# A minibinder against a Pseudomonas MqsR family toxin

The starting design was an 81-residue helical minibinder that sat with its second and fourth helices against the target, a Pseudomonas MqsR family toxin from a type II toxin-antitoxin system. Every structure and effect described here was predicted, and none was measured.

Target sequence: MEAQKNENVGPTYNLENLKKTVKDLGKKSFTGSSMAGIAELGMTVEDAIDCIDCLCIDDFYKTMPSMKDPGHFQDVYHGKYWSEEIYIKFTGYTVGPVVISFKEK

Starting design: MSLAERAREILRNGTLEEIEAIMREVAKSDLPYEEKIELFTFAIEVMERYLERYPDDKMGKFFLKSMKRVRAEIIAEHARQ

Here is the predicted structure of the unmutated complex.
């Protein structure tokens, strides 16, 4: 049984603020798992930053609760790289890395 | 139709999405070095003209930037042989 999608709620975090954080922190904005996903896609960190910069609200897919941090939420977007769809998951509740998934959809 | 022939047709007449898809195929293909470079050069020129008309298209800019990087990687790999 699939987890319930949050169909009536837009993103938890402001997308433009997320983009600014990613540009400002560069590599530090990505968790180890998201860095592994970037490498697996054959992308550089610069590619991933550019991909995120291209996101718009229409790319928003869903908000989901964090399994690790109860009471907090994660926003999922579908990005694009050379016609390939990219699953991108953000957390914004801390000052740590904000990109927690970056992988082929 | 050969991959190279399809690529040229799409570069002349295709949508951005079609151009993205065919250039991904070209990059992964076993086409000869010279033909890959010719196709990437053509695709870069097409995207440069596109961006003259649509200079604020971030996706177009991202794609152009990534194509230039891939072309440079193909050249560098060839030079090591």
């Amino acid at each position: 049984m699939e987890a319930q999608k949050n169909e009536n709620v837009g993103p938890t975090y402001n997308l433009e603020n997320l983009k600014k954080t990613v540009k400002d922190l560069g590599k530090k904005s990505f968790t180890g798992s998201s860095m592994a996903g970037i490498a697996e896609l054959g992308m550089t960190v610069e590619d991933a930053i550019d991909c995120i910069d291209c996101l718009c609200i229409d790319d928003f897919y869903k908000t989901m609760p964090s399994m690790k941090d109860p009471g907090h939420f994660q926003d999922v977007y579908h990005g694009k790289y050379w016609s390939e769809e990219i699953y991108i998951k953000f957390t914004g509740y801390t000052v740590g890395p904000v990109v927690i998934s970056f992988k082929e959809k | 139709m050969s991959l190279a022939e399809r690529a040229r047709e799409i570069l002349r007449n295709g949508t951005l999405e079609e151009i993205e898809a065919i250039m991904r195929e070209v990059a992964k293909s076993d086409l000869p070095y010279e033909e890959k470079i010719e196709l990437f050069t053509f695709a870069i020129e097409v995207m440069e003209r596109y961006l003259e008309r649509y200079p604020d298209d971030k996706m177009g800019k991202f794609f152009l930037k990534s194509m230039k990087r891939v072309r440079a990687e193909i050249i560098a790999e060839h030079a090591r042989q």

The target's Trp82, on a loop, lay among the binder's Glu20, Met23 and Arg24 from helix 2, Phe40 from helix 3, and Phe63, Ser66, Met67 and Val70 from helix 4. Helix 2 also met the target's Ser83 and Glu84. Helix 4 ran along an acidic target helix, where the binder's Lys58, Lys65 and Arg69 formed salt bridges.

## The target's loop and acidic helix

The first variant carried A21S in helix 2, where the binder's Ala21 had made a backbone hydrogen bond to the target's Ser83. It was predicted to bind far more weakly than the starting design and was dropped. No reliable bound arrangement emerged. Serine can make the same backbone bond, so that contact did not explain the result, though its polarity or lower helix propensity may have mattered.

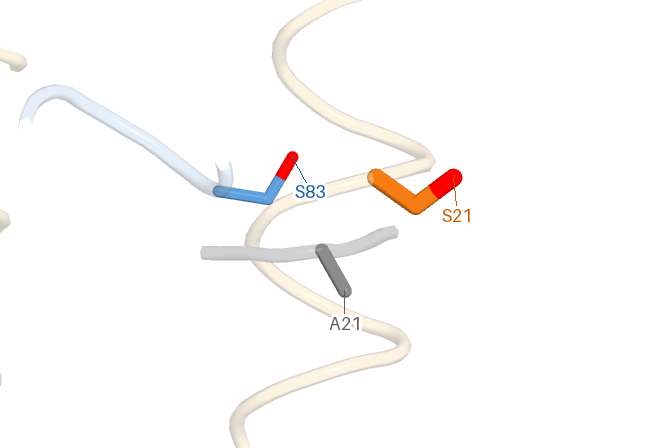
A21S beside the target's Ser83, with the old side chain in gray, the new one in orange and the target in blue. Only one of the repeated predictions is pictured each time, with dashes for its possible hydrogen bonds; the description keeps to bonds found in a majority of the models.

K58E and K65Q changed two lysines of helix 4. Lys58 had paired with the target's Asp53 while lying near its like-charged Lys19, and Lys65 had bridged to the target's Glu46 and Asp50. The pair was expected to hurt greatly, and the binder could not be placed with confidence. Reversing one positive charge and removing another probably suited this acidic surface poorly, despite any relief near Lys19.

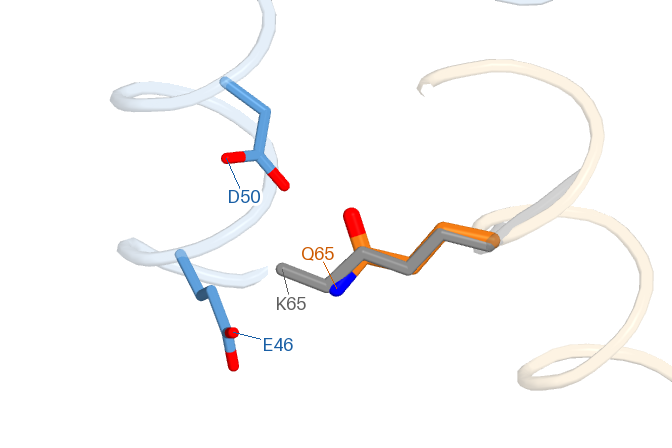
K65Q with the target's Glu46 and Asp50, the variant overlaid on the earlier pose.

E17L came with F62T. The binder's Glu17 had made a backbone hydrogen bond to the target's Ser83, and Phe62 had rested against the target's Asp47, Asp50, Cys51, Cys54 and Tyr81. Predicted binding was much weaker, with no dependable pose, so the starting design remained the working design. A small, β-branched threonine may have left that patch uncovered, although its effect could not be separated from that of E17L.

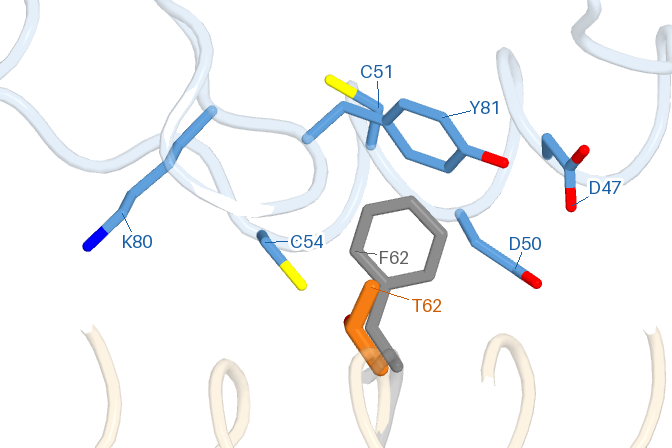
F62T overlaid on the earlier pose, with the target's Asp47, Asp50, Cys51, Cys54 and Tyr81.

## Helix 2 beside the target's Ser83 and Glu84

A21L put a larger nonpolar side chain where the binder's alanine had offered only its backbone bond to the target's Ser83. This variant was predicted to bind far more tightly and became the working design. Leu21 lay against Ser83. Elsewhere, the binder's Arg69 gained a hydrogen bond to the backbone of the target's Gly42, and Glu17 lost its bond to Ser83. Leucine probably covered the loop better than alanine or serine while also suiting the helix.

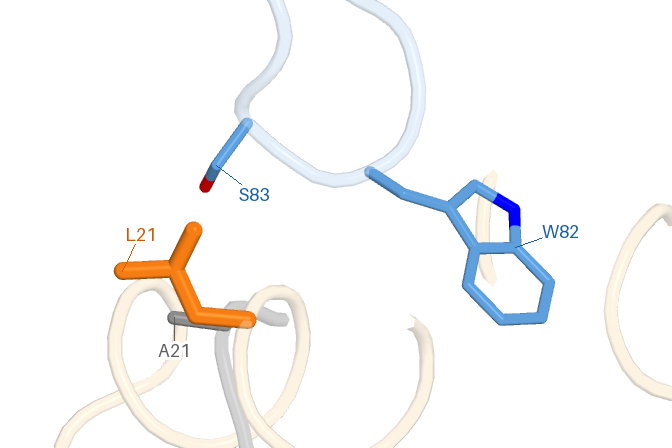
A21L next to the target's Trp82 and Ser83.

L21I and R24N were then made together. Leu21 had touched the target's Ser83, while Arg24 had lain along the target's Trp82 and formed a salt bridge with its Glu84. The combination was expected to hurt and was not kept. Ile21 still touched Ser83, and Asn24 met Trp82 and hydrogen-bonded to Ser83 and Glu84. The binder's Glu20 and Lys28 gained salt bridges to the target's Lys80 and Glu84 respectively, but the hydrogen bonds from Glu20 to Ser83 and from Arg69 to Gly42 disappeared. The new polar contacts apparently did not make up for arginine's reach, leucine's shape, or both.

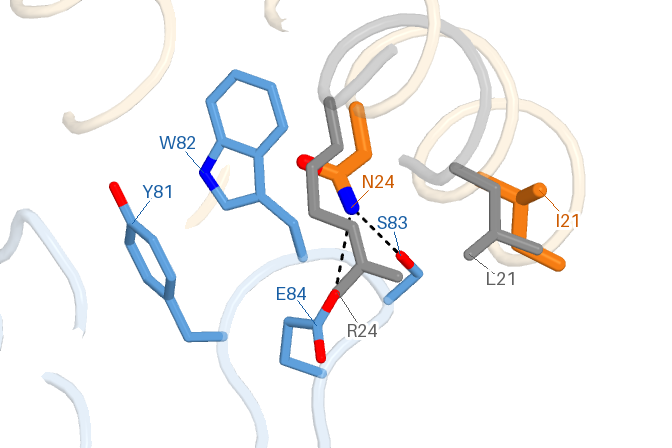
R24N and L21I with the target's Tyr81, Trp82, Ser83 and Glu84.

In L21R, a long, charged side chain replaced the leucine resting on the target's Ser83. The variant was predicted to bind much more weakly, and it found no convincing position on the target. Taken with the serine result, this suggested that binder position 21 preferred a nonpolar side chain and that size alone was insufficient.

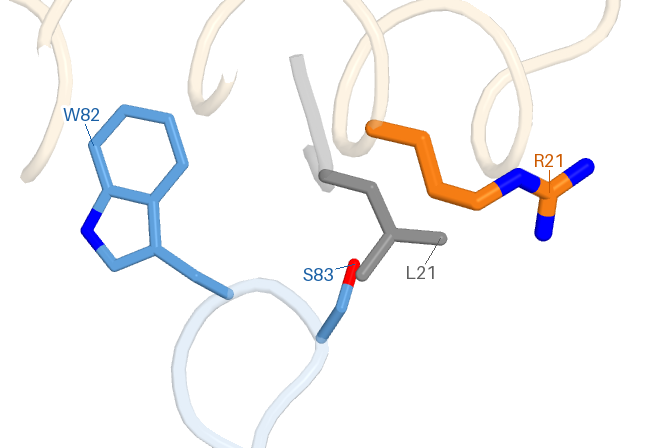
L21R beside the target's Trp82 and Ser83.

## Around the target's Trp82

F40R and V70E introduced opposite charges at two binder positions that had both touched the target's Trp82. They were expected to hurt severely, and no trustworthy complex was obtained. Burying charges beside an indole ring means stripping away their water, a likely cost here, though neither edit was tested alone.

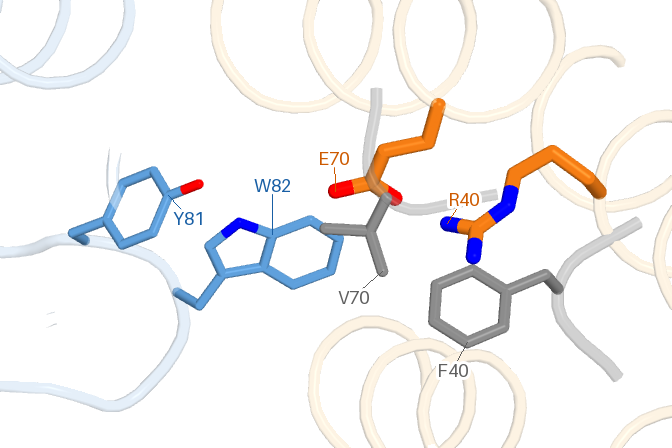
V70E and F40R near the target's Tyr81 and Trp82.

R24M kept a long side chain but removed the charge of the binder's Arg24, which had contacted the target's Trp82 and paired with its Glu84. Much weaker binding was predicted, and the pose was uncertain. Methionine can offer Glu84 neither a salt bridge nor the hydrogen bond that asparagine had made, so a polar partner for that residue seemed important.

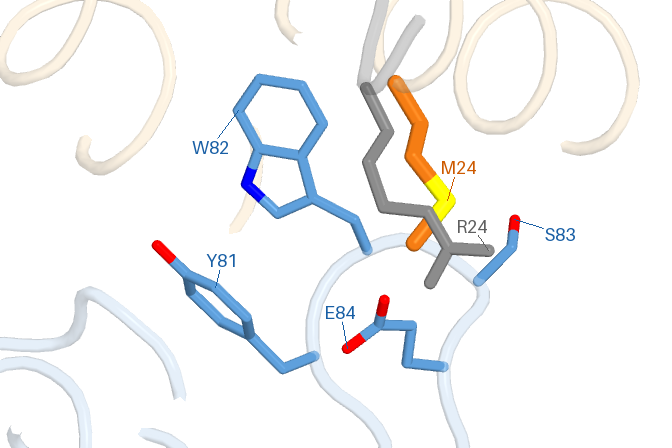
R24M with the target's Tyr81, Trp82, Ser83 and Glu84.

The next variant combined E20R with S66I. Both original residues had touched the target's Trp82, with Glu20 hydrogen-bonding to its Ser83 and Ser66 to Trp82 itself. The edits were expected to hurt badly. Arg20 only grazed the target's Lys80 and Trp82, while Ile66 pressed against Tyr81 and Trp82 without a hydrogen bond. The binder's Met23 and Met67 lost contact with Trp82, and Arg69 lost its bond to the target's Gly42. Isoleucine may have crowded the tryptophan out of its seat, but the charge reversal could also have contributed.

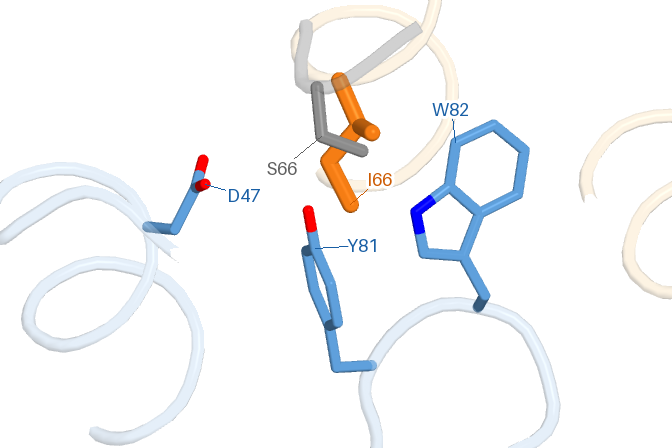
S66I among the target's Asp47, Tyr81 and Trp82.

E20Y exchanged the same glutamate, with its Trp82 contact and Ser83 hydrogen bond, for an aromatic residue. This variant was predicted to bind far more weakly than the working design and had no well-defined pose. The rigid ring plausibly could not fit beside the target's loop while also accepting a hydrogen bond as the carboxylate could.

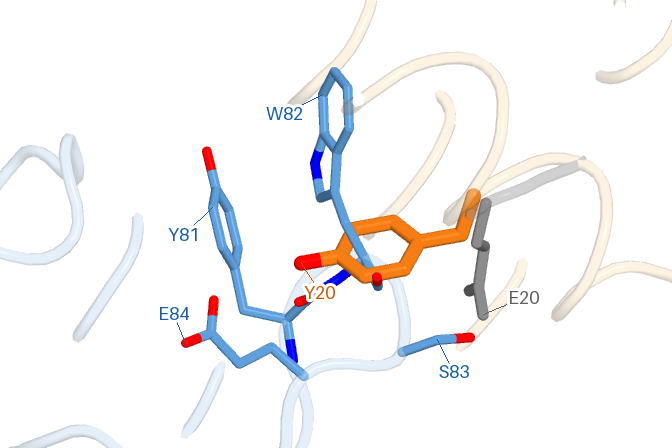
E20Y superimposed on the earlier pose, with the target's Tyr81, Trp82, Ser83 and Glu84.

E17M and F63Y altered one binder residue that only brushed the target's Ser83 and another that lay against its Trp82. Together they were expected to hurt greatly, leaving A21L as the only edit carried so far. The binding arrangement was unresolved. An added hydroxyl may have been unwelcome in the nonpolar lining around Trp82, although a role for Met17 could not be excluded.

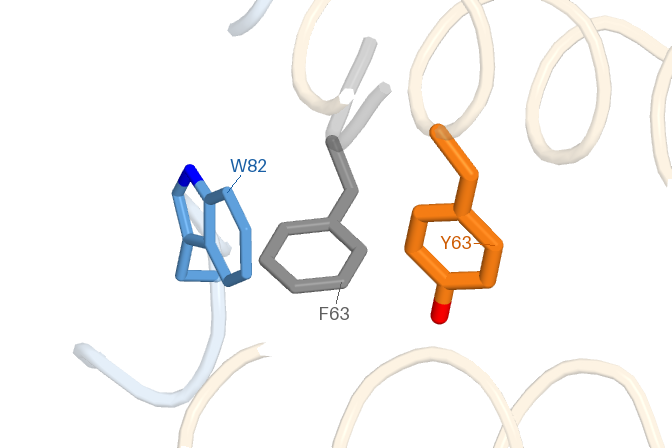
F63Y beside the target's Trp82.

## Helix 4 and the edges of helix 2

M59Q and F62L both fell in helix 4. Met59 had touched the target's Cys54, and Phe62 had covered its Asp47, Asp50, Cys51, Cys54 and Tyr81. The variant was predicted to bind more tightly, and both edits joined the working design. Gln59 kept the Cys54 contact, reached the target's Lys80 and hydrogen-bonded to its backbone, while Leu62 retained the phenylalanine's partners. The binder's Glu20 added a bond to the Ser83 backbone, and Ser66 now touched Tyr81. The gain may have come from the amide's hydrogen bond, from closer seating allowed by the smaller leucine, or from both.

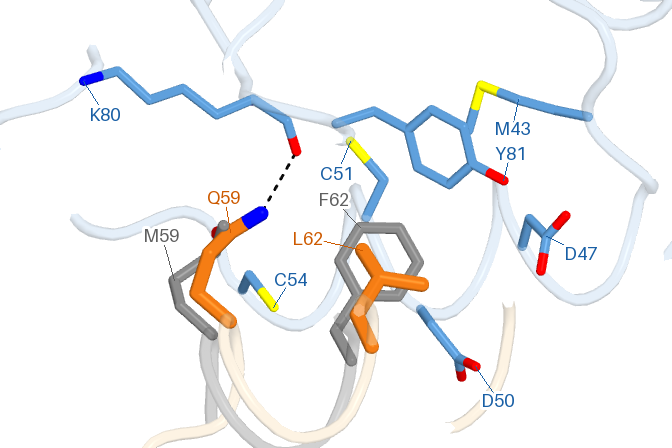
F62L and M59Q with the target's Asp47, Asp50, Cys51, Cys54, Lys80 and Tyr81.

A27G removed a methyl group from helix 2, where Ala27 had made only glancing contact with the target's Trp82. Predicted binding was about the same, and alanine was retained. Gly27 had no consistent contact with the target, which suggested that this position contributed little to the interface.

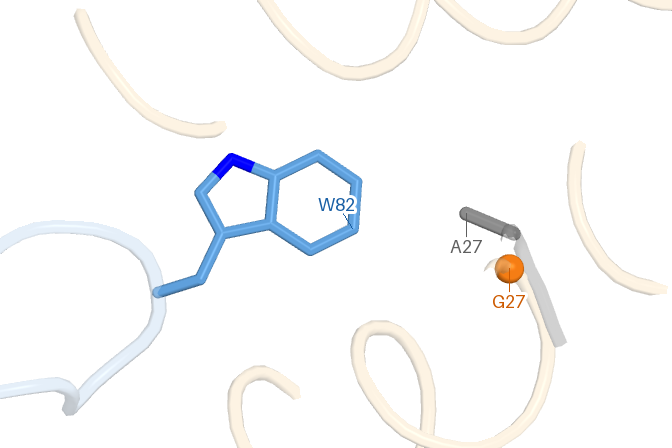
A27G near the target's Trp82.

L21M was paired with S66Y. Leu21 had rested on the target's Ser83, while Ser66 had touched its Tyr81 and Trp82 and hydrogen-bonded to the latter. The variant was predicted to bind far more weakly and could not be positioned reliably. As with isoleucine, a bulky residue at binder position 66 probably left too little room for Trp82, but both of those edits came with a second change.

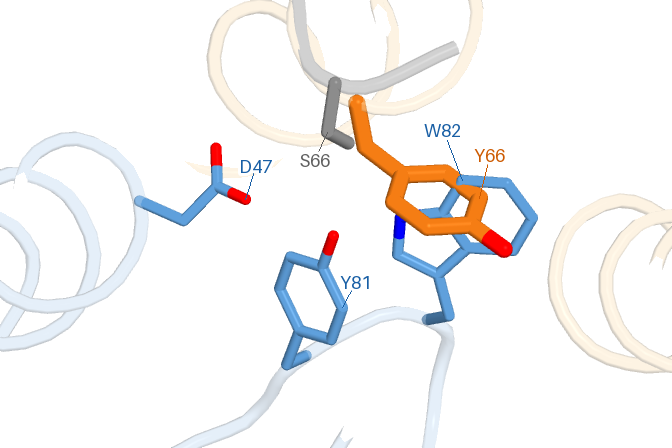
S66Y overlaid on the earlier pose, with the target's Asp47, Tyr81 and Trp82.

R69T shortened the binder's Arg69, which had formed a salt bridge with the target's Asp47, touched its Thr44, and hydrogen-bonded to its Tyr81 and the backbone of Gly42. This single edit was expected to hurt severely. Thr69 made no lasting target contact, and the binder's Gln59 lost its hold on the target's Lys80. Threonine seemed to lack the length and charge needed to tie these parts of the target to helix 4.

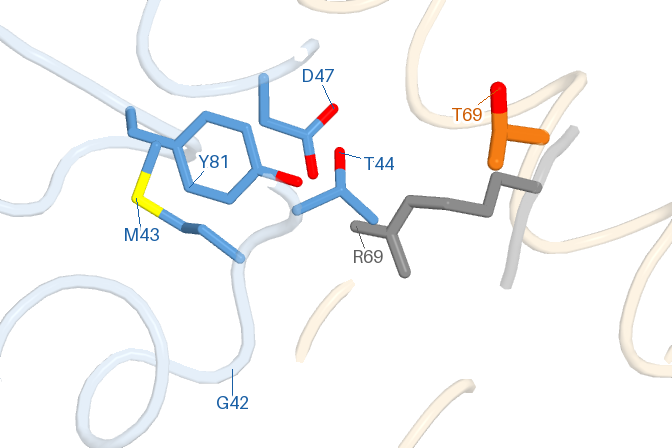
R69T with the target's Gly42, Met43, Thr44, Asp47 and Tyr81.

Another variant of the working design joined Q59W to R69T, replacing both that arginine and the glutamine that had met the target's Cys54 and Lys80. It was predicted to bind much more weakly. Trp59 spread over the target's Cys51, Cys54, Leu55, Gly79 and Lys80 but lacked the backbone hydrogen bond, and Thr69 again had no steady partner. The binder's Lys58 left the target's Lys19 and Asp53 for its Asp59 and the backbone of Cys54. The broader packing apparently could not offset the missing arginine, and the effect of Trp59 alone remained unknown.

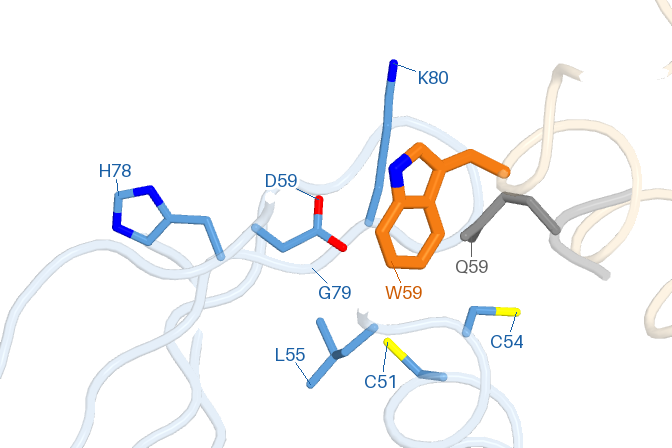
Q59W with the target's Cys51, Cys54, Leu55, Asp59, Gly79 and Lys80.

E17D and I22V shortened two side chains of helix 2. Glu17 had only skimmed the target's Ser83, and Ile22 had no regular target contact. The edits were expected to make little difference and were not kept. Asp17 formed a salt bridge with the target's Lys80 and a backbone hydrogen bond to Ser83, while Val22 stayed out of the interface. The binder's Glu20 also paired with Lys80, but Leu21 lost its Ser83 contact, so gains and losses may have cancelled.

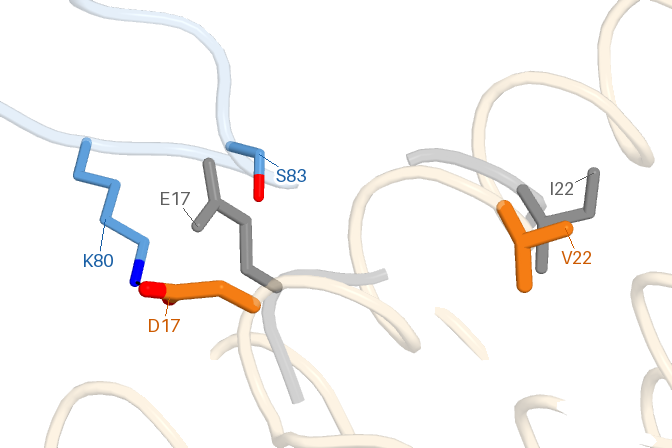
E17D and I22V with the target's Lys80 and Ser83.

## The whole interface

The best design carried A21L, M59Q and F62L. It was predicted to bind far more tightly than the starting design, and its interface was modelled with confidence.

Final design: MSLAERAREILRNGTLEEIELIMREVAKSDLPYEEKIELFTFAIEVMERYLERYPDDKQGKLFLKSMKRVRAEIIAEHARQ

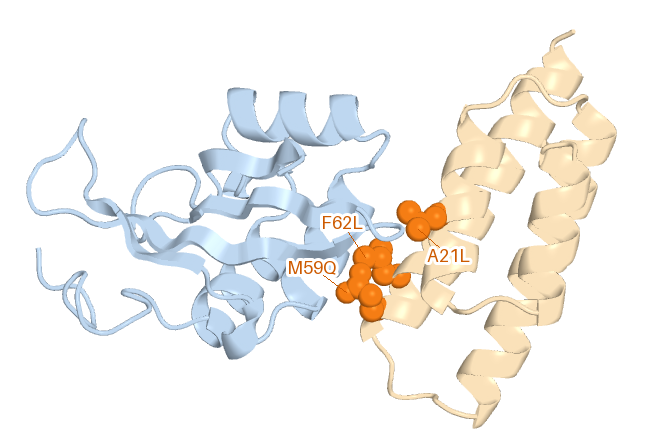
The final complex, with the target in pale blue, the binder in pale orange and the side chains that differ from the start as orange spheres.

The predictions favored a nonpolar cradle for the target's Trp82, built from the binder's Met23, Phe40, Phe63, Met67 and Val70, with a small hydrogen-bonding serine at position 66. Along helix 2, they favored glutamate at 20 and leucine at 21 for the target's Ser83, and arginine at 24 for its Glu84. Along helix 4, they favored glutamine at 59 together with leucine at 62, and long, positive side chains facing the acidic helix, most clearly Arg69 and, judged as a pair, Lys58 and Lys65.

Single edits argued against serine or arginine at binder position 21, tyrosine at 20, methionine at 24 and threonine at 69. Paired edits argued less directly against bulk at 66, threonine at 62, and charged or polar replacements in the cradle's nonpolar lining. Extra contacts elsewhere did not restore predicted binding in variants that had given up Arg24 or Arg69.